User: A binder for this site has to pair with an exposed strand edge, cover the greasy side chains beside it and accommodate the charges around them. The target is an HTH HARE-type domain-containing protein from a Lentisphaerota bacterium, and the binder is a 91-residue minibinder.

Target: MRCERPLRNLRTGKEFTSKTFIIPPPPKRSLFEVAVEVLRLAKMPMNTREIIEWAIELKLWQPTGTKTPEQTLYGAIHRENKTKEQPRIVRSDLKGKFIYAGE

Starting binder: QSLSDPLIEKMIKSKGVVLLIIPNKNATKEELLDLVKDLFDGKIEIIEEIKGKSPNMTTYIIKDSKGREFKVTLRKGENQWVLMIRLLKAN

Predicted complex (target, then binder):
Amino acid sequence: MRCERPLRNLRTGKEFTSKTFIIPPPPKRSLFEVAVEVLRLAKMPMNTREIIEWAIELKLWQPTGTKTPEQTLYGAIHRENKTKEQPRIVRSDLKGKFIYAGE
Amino acid sequence: QSLSDPLIEKMIKSKGVVLLIIPNKNATKEELLDLVKDLFDGKIEIIEEIKGKSPNMTTYIIKDSKGREFKVTLRKGENQWVLMIRLLKAN
């Protein structure tokens, strides 16, 4: 769920606008599908390390002890771009960073 | 009978994570921690402060007036702050 709401600091009276979401526990998804969601929520360029950090903090994905998730995600993004006419994750203008391409 | 913001209770019921994206690069960590306190009716105890590997990230473990524990992560980006709140331990 997404909404915009003002948040007021009661001590100073200073007001902040926020985009607020409640991220429910998801059904199990691949690391690539999780990355698509992270980039869609963040709406900013992110490298694979940043994407993984967000995914863990949002409880969208859990690391396994035997994998290199950054390399796995990078490979999945590469494969998406190689095989799909309209990939959902593409390279941004910033080196090493990716962005959601769905709209 | 003090109550937290409905957002916190919805997060707890859904077992989810509250994500706040605040497009204000001039906000301070202290101001944003105050906003977190206000979501919990101003009555939180900070149990632990954990500095992340990045200097832009700080994590707090907090306890509310009902003894419930939460993880609060504040991450500063170039043009925004990102805050994440989740339940760690019900009482």
């Amino acid at each position: 769920m997404r909404c915009e709401r003002p948040l007021r600091n009661l001590r100073t009276g200073k007001e902040f606008t926020s985009k607020t979401f409640i991220i429910p526990p998801p059904p199990k998804r691949s690391l690539f599908e999780v990355a698509v969601e992270v980039l869609r929520l963040a709406k900013m360029p992110m490298n694979t390390r940043e994407i993984i950090e967000w995914a863990i903090e949002l409880k969208l994905w859990q690391p396994t002890g035997t994998k290199t998730p950054e390399q796995t995600l990078y490979g999945a993004i590469h494969r998406e771009n190689k095989t799909k006419e309209q990939p959902r994750i593409v390279r941004s203008d910033l080196k090493g960073k990716f962005i959601y391409a769905g709209e | 009978q003090s109550l937290s913001d409905p957002l916190i209770e919805k997060m707890i019921k859904s077992k989810g994570v509250v994500l706040l994206i605040i497009p204000n690069k001039n906000a301070t960590k202290e101001e944003l921690l105050d906003l977190v306190k206000d979501l919990f009716d101003g009555k939180i105890e900070i149990i632990e402060e954990i500095k992340g590997k990045s200097p832009n990230m700080t994590t707090y473990i907090i306890k509310d007036s009902k003894g419930r524990e939460f993880k609060v992560t504040l991450r500063k980006g170039e043009n925004q702050w990102v805050l994440m709140i989740r339940l760690l331990k019900a009482n």

How do they fit together?

Expert: Every structure and outcome here is computed, not measured. The binder's first strand pairs with the target's Lys19, Phe21 and Ile23. Its sheet covers the target helix carrying Glu53, Trp54, Glu57 and Leu58, while its second helix lies by the target's Leu10, Arg11 and Phe16. The starting design is the current lead until a mutant outperforms it.

User: The binder's Pro23, in a loop, only grazes the target's Thr17. What does Pro23 to Tyr do?

Expert: Predicted binding is about the same, so the current lead stands. Tyrosine has the backbone NH that proline lacks, and it forms a backbone hydrogen bond with Thr17 while lying against the target's Thr17, Ser18 and Lys19. Losses elsewhere, including the salt bridge from binder Asp5 to target Arg5, may offset this.

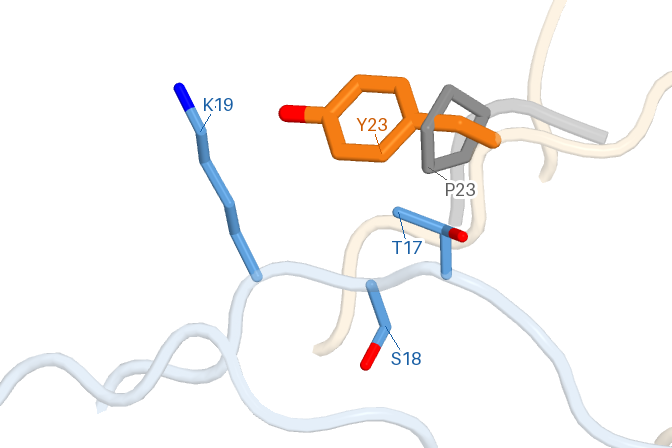
Pro23 to Tyr beside the target's Thr17, Ser18 and Lys19, with the old side chain gray, the new one orange and target residues blue. The close-ups each come from a single predicted structure, whose polar contacts are dashed; the text counts only contacts that most of the models share.

User: In the binder's first strand, Val17 pairs with the target's Ile23 and touches Leu58 and Lys59. Leu19 pairs with the target's Phe21 and rests against Phe21, Ile23, Trp54 and Leu58. What about Val17 to Met with Leu19 to Asp?

Expert: The pair is predicted to impair binding and is dropped. The mutant cannot be placed reliably on the target. Burying a carboxylate among hydrophobic residues is the likely cost, though methionine may contribute.

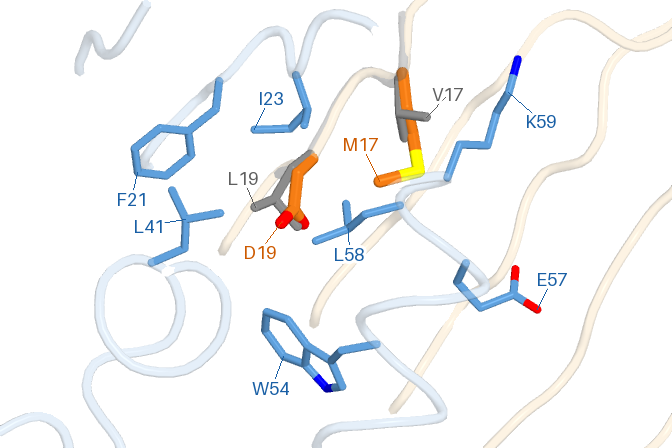
Val17 to Met and Leu19 to Asp, laid onto the earlier pose, near the target's Phe21, Ile23, Trp54 and Leu58.

User: Val82, in the binder's fifth strand, touches the target's Trp54. How does Val82 to Ala fare?

Expert: It brings a predicted gain and becomes the current lead. Alanine keeps the Trp54 contact, binder Arg75 now reaches that ring too, and binder Asp34 meets target Asn9. The smaller side chain may let the sheet settle more closely around the tryptophan.

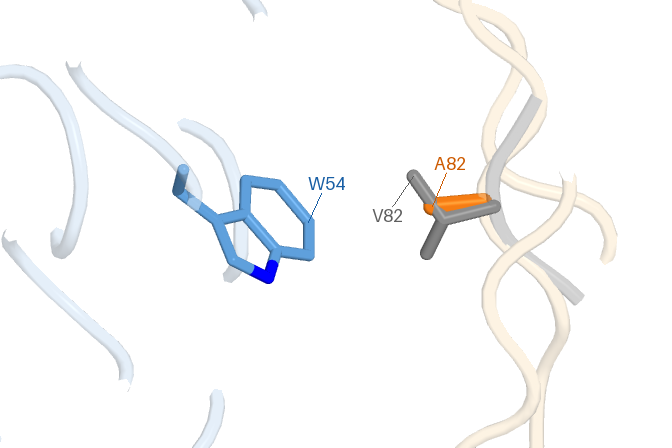
Val82 to Ala beside the target's Trp54.

User: Leu20, in the binder's first strand, touches the target's Thr20. What happens with Leu20 to Phe?

Expert: The calculation shows no real change, and the mutation is not kept. The ring reaches the target's Leu7 and Ser18 as well as Thr20, while binder Asp34 loses target Asn9. There seems to be room for an aromatic group, without a clear reward here.

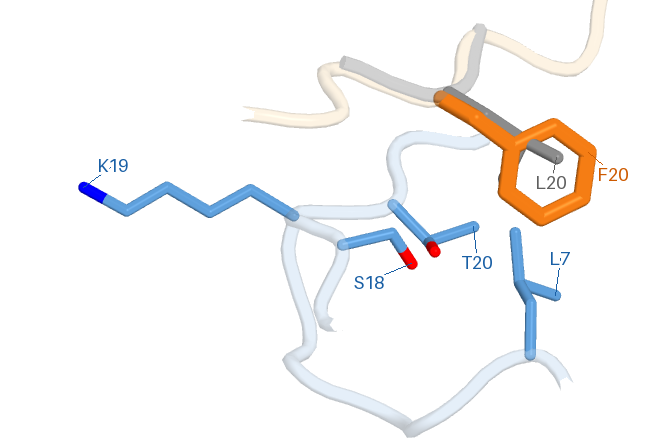
Leu20 to Phe near the target's Leu7, Ser18 and Thr20.

User: Binder Ile21 pairs with the target's Lys19 and touches Trp54. Binder Arg75, in the fourth strand, also touches Trp54 and forms a salt bridge with the target's Glu53. What of Ile21 to Asn with Arg75 to Asn?

Expert: This mutant is disfavored by the calculation and set aside. Asn21 keeps the strand pairing and hydrogen-bonds to the target's Leu41 backbone, but leaves Trp54. Asn75 still touches Trp54, without the salt bridge. A polar amide may suit the greasy surroundings of position 21 poorly, but the two effects cannot be separated.

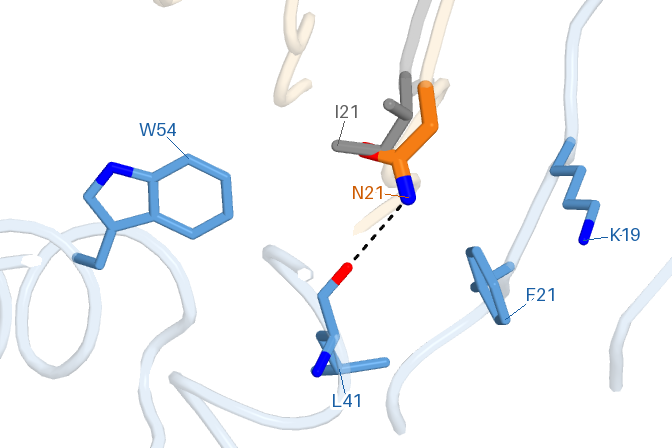
Ile21 to Asn near the target's Lys19, Phe21, Leu41 and Trp54.

User: Lys10, in the binder's first helix, lies against the target's Met1 and Ile22. And Lys10 to Leu?

Expert: It is predicted to be tolerated, with no advantage, so the current lead stays. Leucine touches the same residues, suggesting that lysine's hydrocarbon stem supplies this contact and its charge matters little.

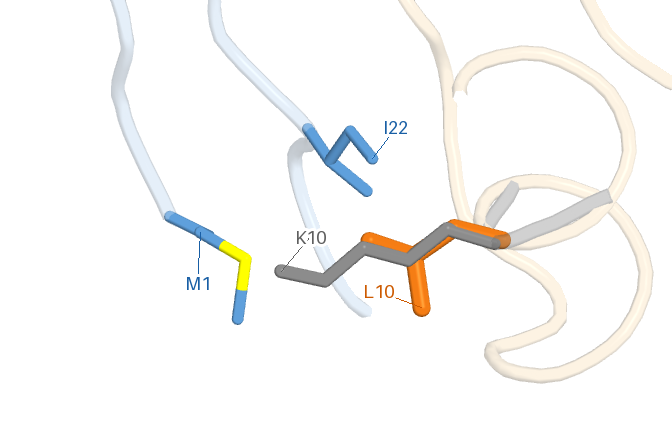
Lys10 to Leu beside the target's Met1 and Ile22.

User: With Ala82 in place, binder Pro23 still just brushes the target's Thr17. What does Pro23 to Tyr do in this setting?

Expert: The computed outcome is essentially unchanged, and proline stays. Tyrosine again makes the backbone bond to Thr17 and meets the target's Ser18 and Lys19. Nothing else is lost this time, so these added contacts appear to be worth little.

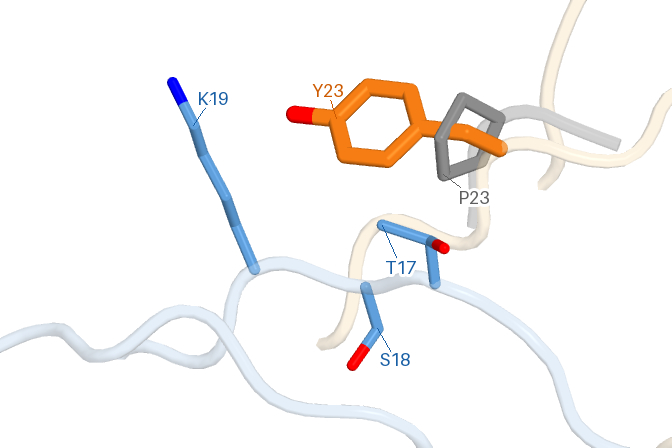
Pro23 to Tyr alongside the target's Thr17, Ser18 and Lys19.

User: Binder Leu19 now sits among the target's Phe21, Leu41, Trp54 and Leu58, and binder Ile21 pairs with Lys19 and touches Trp54. How about Leu19 to Gly with Ile21 to Trp?

Expert: The result is a large predicted loss, and both are discarded. No dependable arrangement of the complex emerges. Glycine probably leaves a cavity and loosens the strand, while tryptophan may crowd its neighbors.

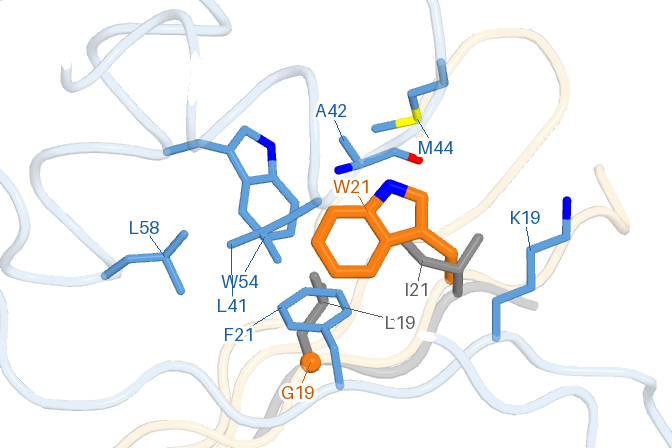
Leu19 to Gly and Ile21 to Trp near the target's Phe21, Leu41, Trp54 and Leu58.

User: Binder Leu20 touches the target's Thr20, while Leu32, in the binder's second helix, has no lasting target contact. What comes of Leu20 to Phe with Leu32 to Met?

Expert: Together they are computed to be favorable, making this the current lead, with Ala82 retained. Phe20 touches the target's Leu7 and Thr20, and Met32 reaches the target's Phe16, where a flexible thioether suits an aromatic ring. Since Phe20 alone makes no difference, the benefit probably comes from Met32 or from the combination.

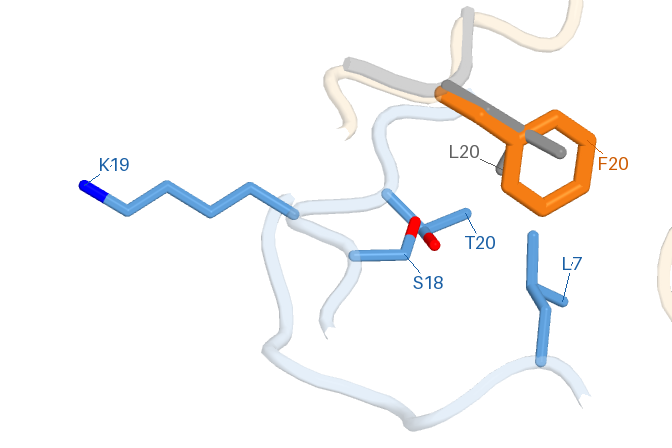
Leu20 to Phe near the target's Leu7, Ser18 and Thr20.

User: Binder Asp38 touches the target's Leu10 and hydrogen-bonds to its backbone. Binder Gln80 bonds to the target's Ala42 backbone and touches Met44. What about Asp38 to Ala with Gln80 to Ser?

Expert: The prediction hardly moves, and neither is adopted. Ala38 still touches Leu10, Ser80 only skims Met44, and both hydrogen bonds disappear. Such bonds may add little because water can satisfy the same groups.

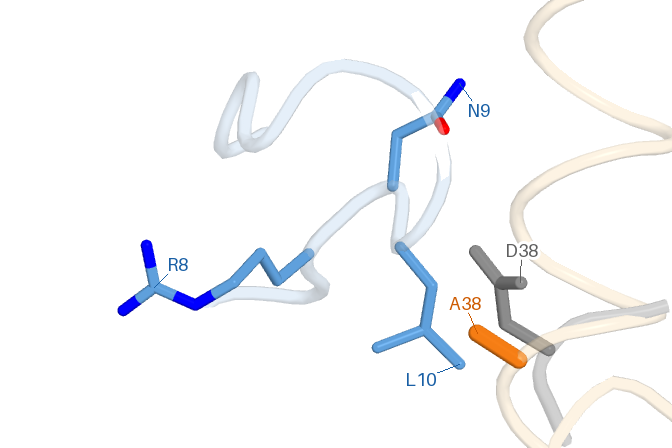
Asp38 to Ala beside the target's Arg8, Asn9 and Leu10.

User: Ser14, in the binder's first helix, has only glancing contact with the target's Ile22 and Pro25. What is the outcome of Ser14 to Leu?

Expert: It is neutral in the calculation, leaving the current lead in place. Leucine's contact is just as faint, so the position is probably too peripheral to bury the extra hydrocarbon.

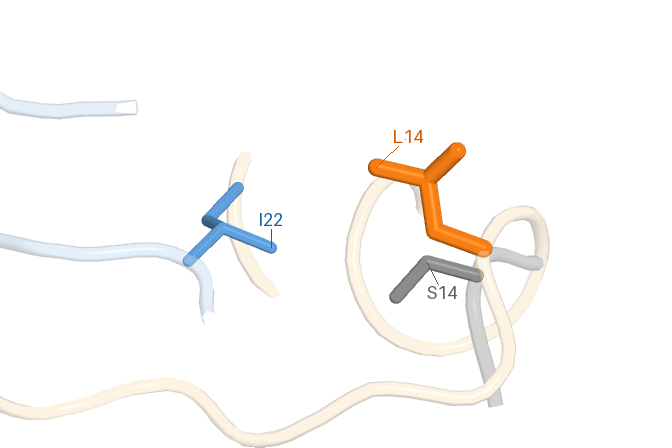
Ser14 to Leu near the target's Ile22.

User: With Phe20 and Met32 present, binder Pro23 remains at the fringe of the target's Thr17. How does Pro23 to Tyr fare here?

Expert: It is predicted to be damaging and is rejected. Tyrosine makes the same contacts as before, but binder Ile22 loses target Ser18, and binder Arg75 approaches the like-charged target Lys97. Those shifts might matter, though tyrosine's own contacts do not explain the difference.

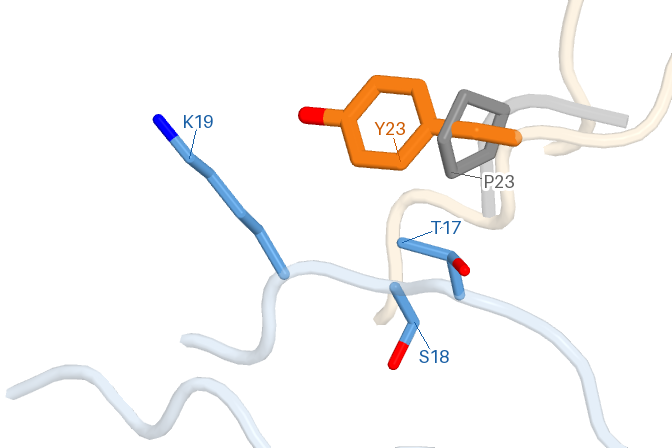
Pro23 to Tyr against the target's Thr17, Ser18 and Lys19.

User: In the binder's fourth strand, Lys71 forms a salt bridge with the target's Glu57. Binder Arg75 bridges to the target's Glu50 and Glu53 and touches Trp54. What do Lys71 to Ser and Arg75 to His do?

Expert: They give a large predicted gain, and this mutant becomes the current lead. Ser71 has little contact with Glu57. His75 nestles against the target's Met44 and Trp54 and hydrogen-bonds to Glu50 and Trp54. The backbones of binder Lys53 and Ser54 also gain hydrogen bonds to target Glu53. A compact ring that offers both packing and hydrogen bonds may fit better than long, mobile cations, but neither mutation is tested alone.

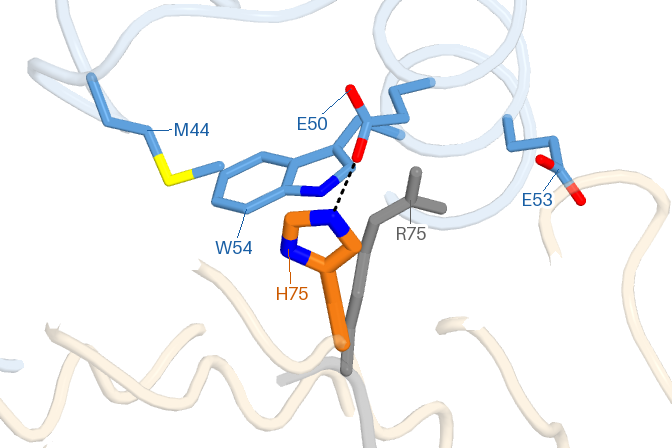
Arg75 to His among the target's Met44, Glu50, Glu53 and Trp54.

User: Binder Ile21 pairs with the target's Lys19 and now touches Phe21. Met57, in the binder's third strand, lies on the target's Glu53 and Trp54. What follows from Ile21 to Thr with Met57 to Phe?

Expert: The calculation disfavors them, so the current lead holds. Thr21 keeps its backbone bond but loses Phe21. Phe57 adds the target's Glu50, binder Glu78 gains a salt bridge with target Lys97, and binder His75 loses target Met44. Reduced hydrophobic packing at position 21 would fit the asparagine result, although the bulkier Phe57 could also be responsible.

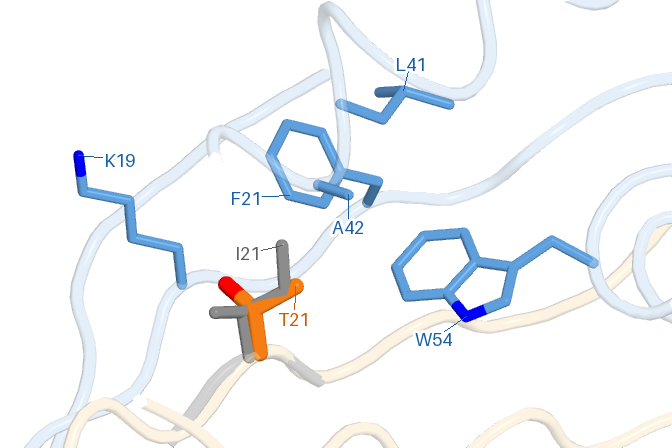
Ile21 to Thr near the target's Lys19, Phe21, Leu41 and Trp54.

User: Binder Lys10 touches the target's Met1 and Ile22, and binder Val17 pairs with the target's Ile23 and touches Leu58 and Lys59. What about Lys10 to Phe with Val17 to Ala?

Expert: Predicted binding stays level, and the pair is not carried forward. Phe10 keeps only Ile22. Ala17 loses Lys59 but retains Leu58 and the backbone bond, suggesting that strand pairing there does not need valine's bulk.

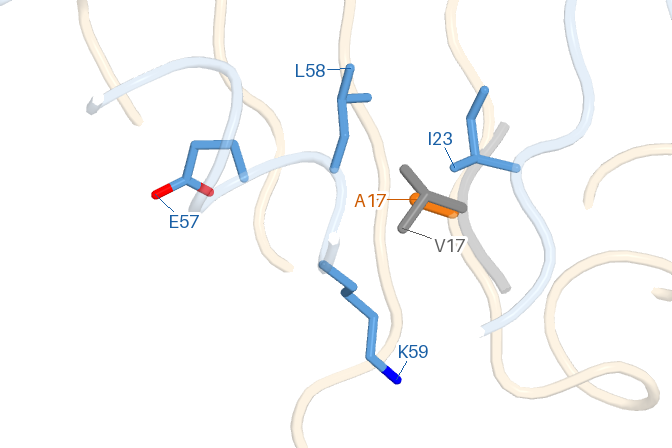
Val17 to Ala near the target's Ile23, Leu58 and Lys59.

User: Binder Asp5 forms a salt bridge with the target's Arg5, and binder Leu19 touches the target's Phe21, Ile23, Leu41 and Trp54. How do Asp5 to Trp and Leu19 to Ala fare?

Expert: They are predicted to impair binding severely and are not kept. The modelled binder finds no trustworthy position. Alanine probably underfills the hydrophobic cluster, though losing the salt bridge may add to the cost.

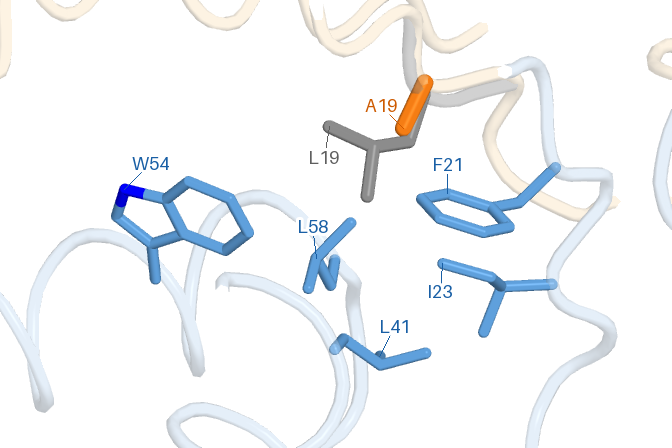
Leu19 to Ala among the target's Phe21, Ile23, Leu41, Trp54 and Leu58.

User: Which design comes out best overall?

Expert: It is the one carrying Leu20 to Phe, Leu32 to Met, Lys71 to Ser, Arg75 to His and Val82 to Ala. Its interface is confidently modelled, and it is predicted to bind far better than the starting design.

Final binder: QSLSDPLIEKMIKSKGVVLFIIPNKNATKEEMLDLVKDLFDGKIEIIEEIKGKSPNMTTYIIKDSKGREFSVTLHKGENQWALMIRLLKAN

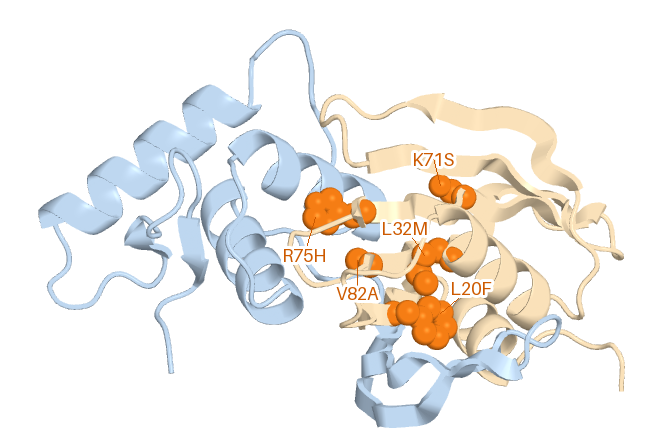
The final complex, with the target pale blue, the binder pale orange and side chains that differ from the start as orange spheres.

User: So what does this target want from a binder?

Expert: The predictions favor a strand paired through binder positions 17, 19 and 21, with leucine at 19 filling the cluster around the target's Phe21, Leu41 and Trp54, and isoleucine at 21 beside it. Every mutant replacing either residue is disfavored, though each also carries another change.

Around the target's Trp54, they favor a small alanine at binder position 82, and histidine at 75 together with serine at 71. On the other flank, they favor binder Phe20 with Met32, reaching the target's Leu7, Thr20 and Phe16. Binder positions 10, 14, 38 and 80 appear permissive.

They argue against charged or tiny side chains at 19, polar or very bulky ones at 21, and tyrosine at 23. Added contacts and salt bridges do not by themselves ensure better predicted binding; a close fit around the target's hydrophobic residues seems to matter more.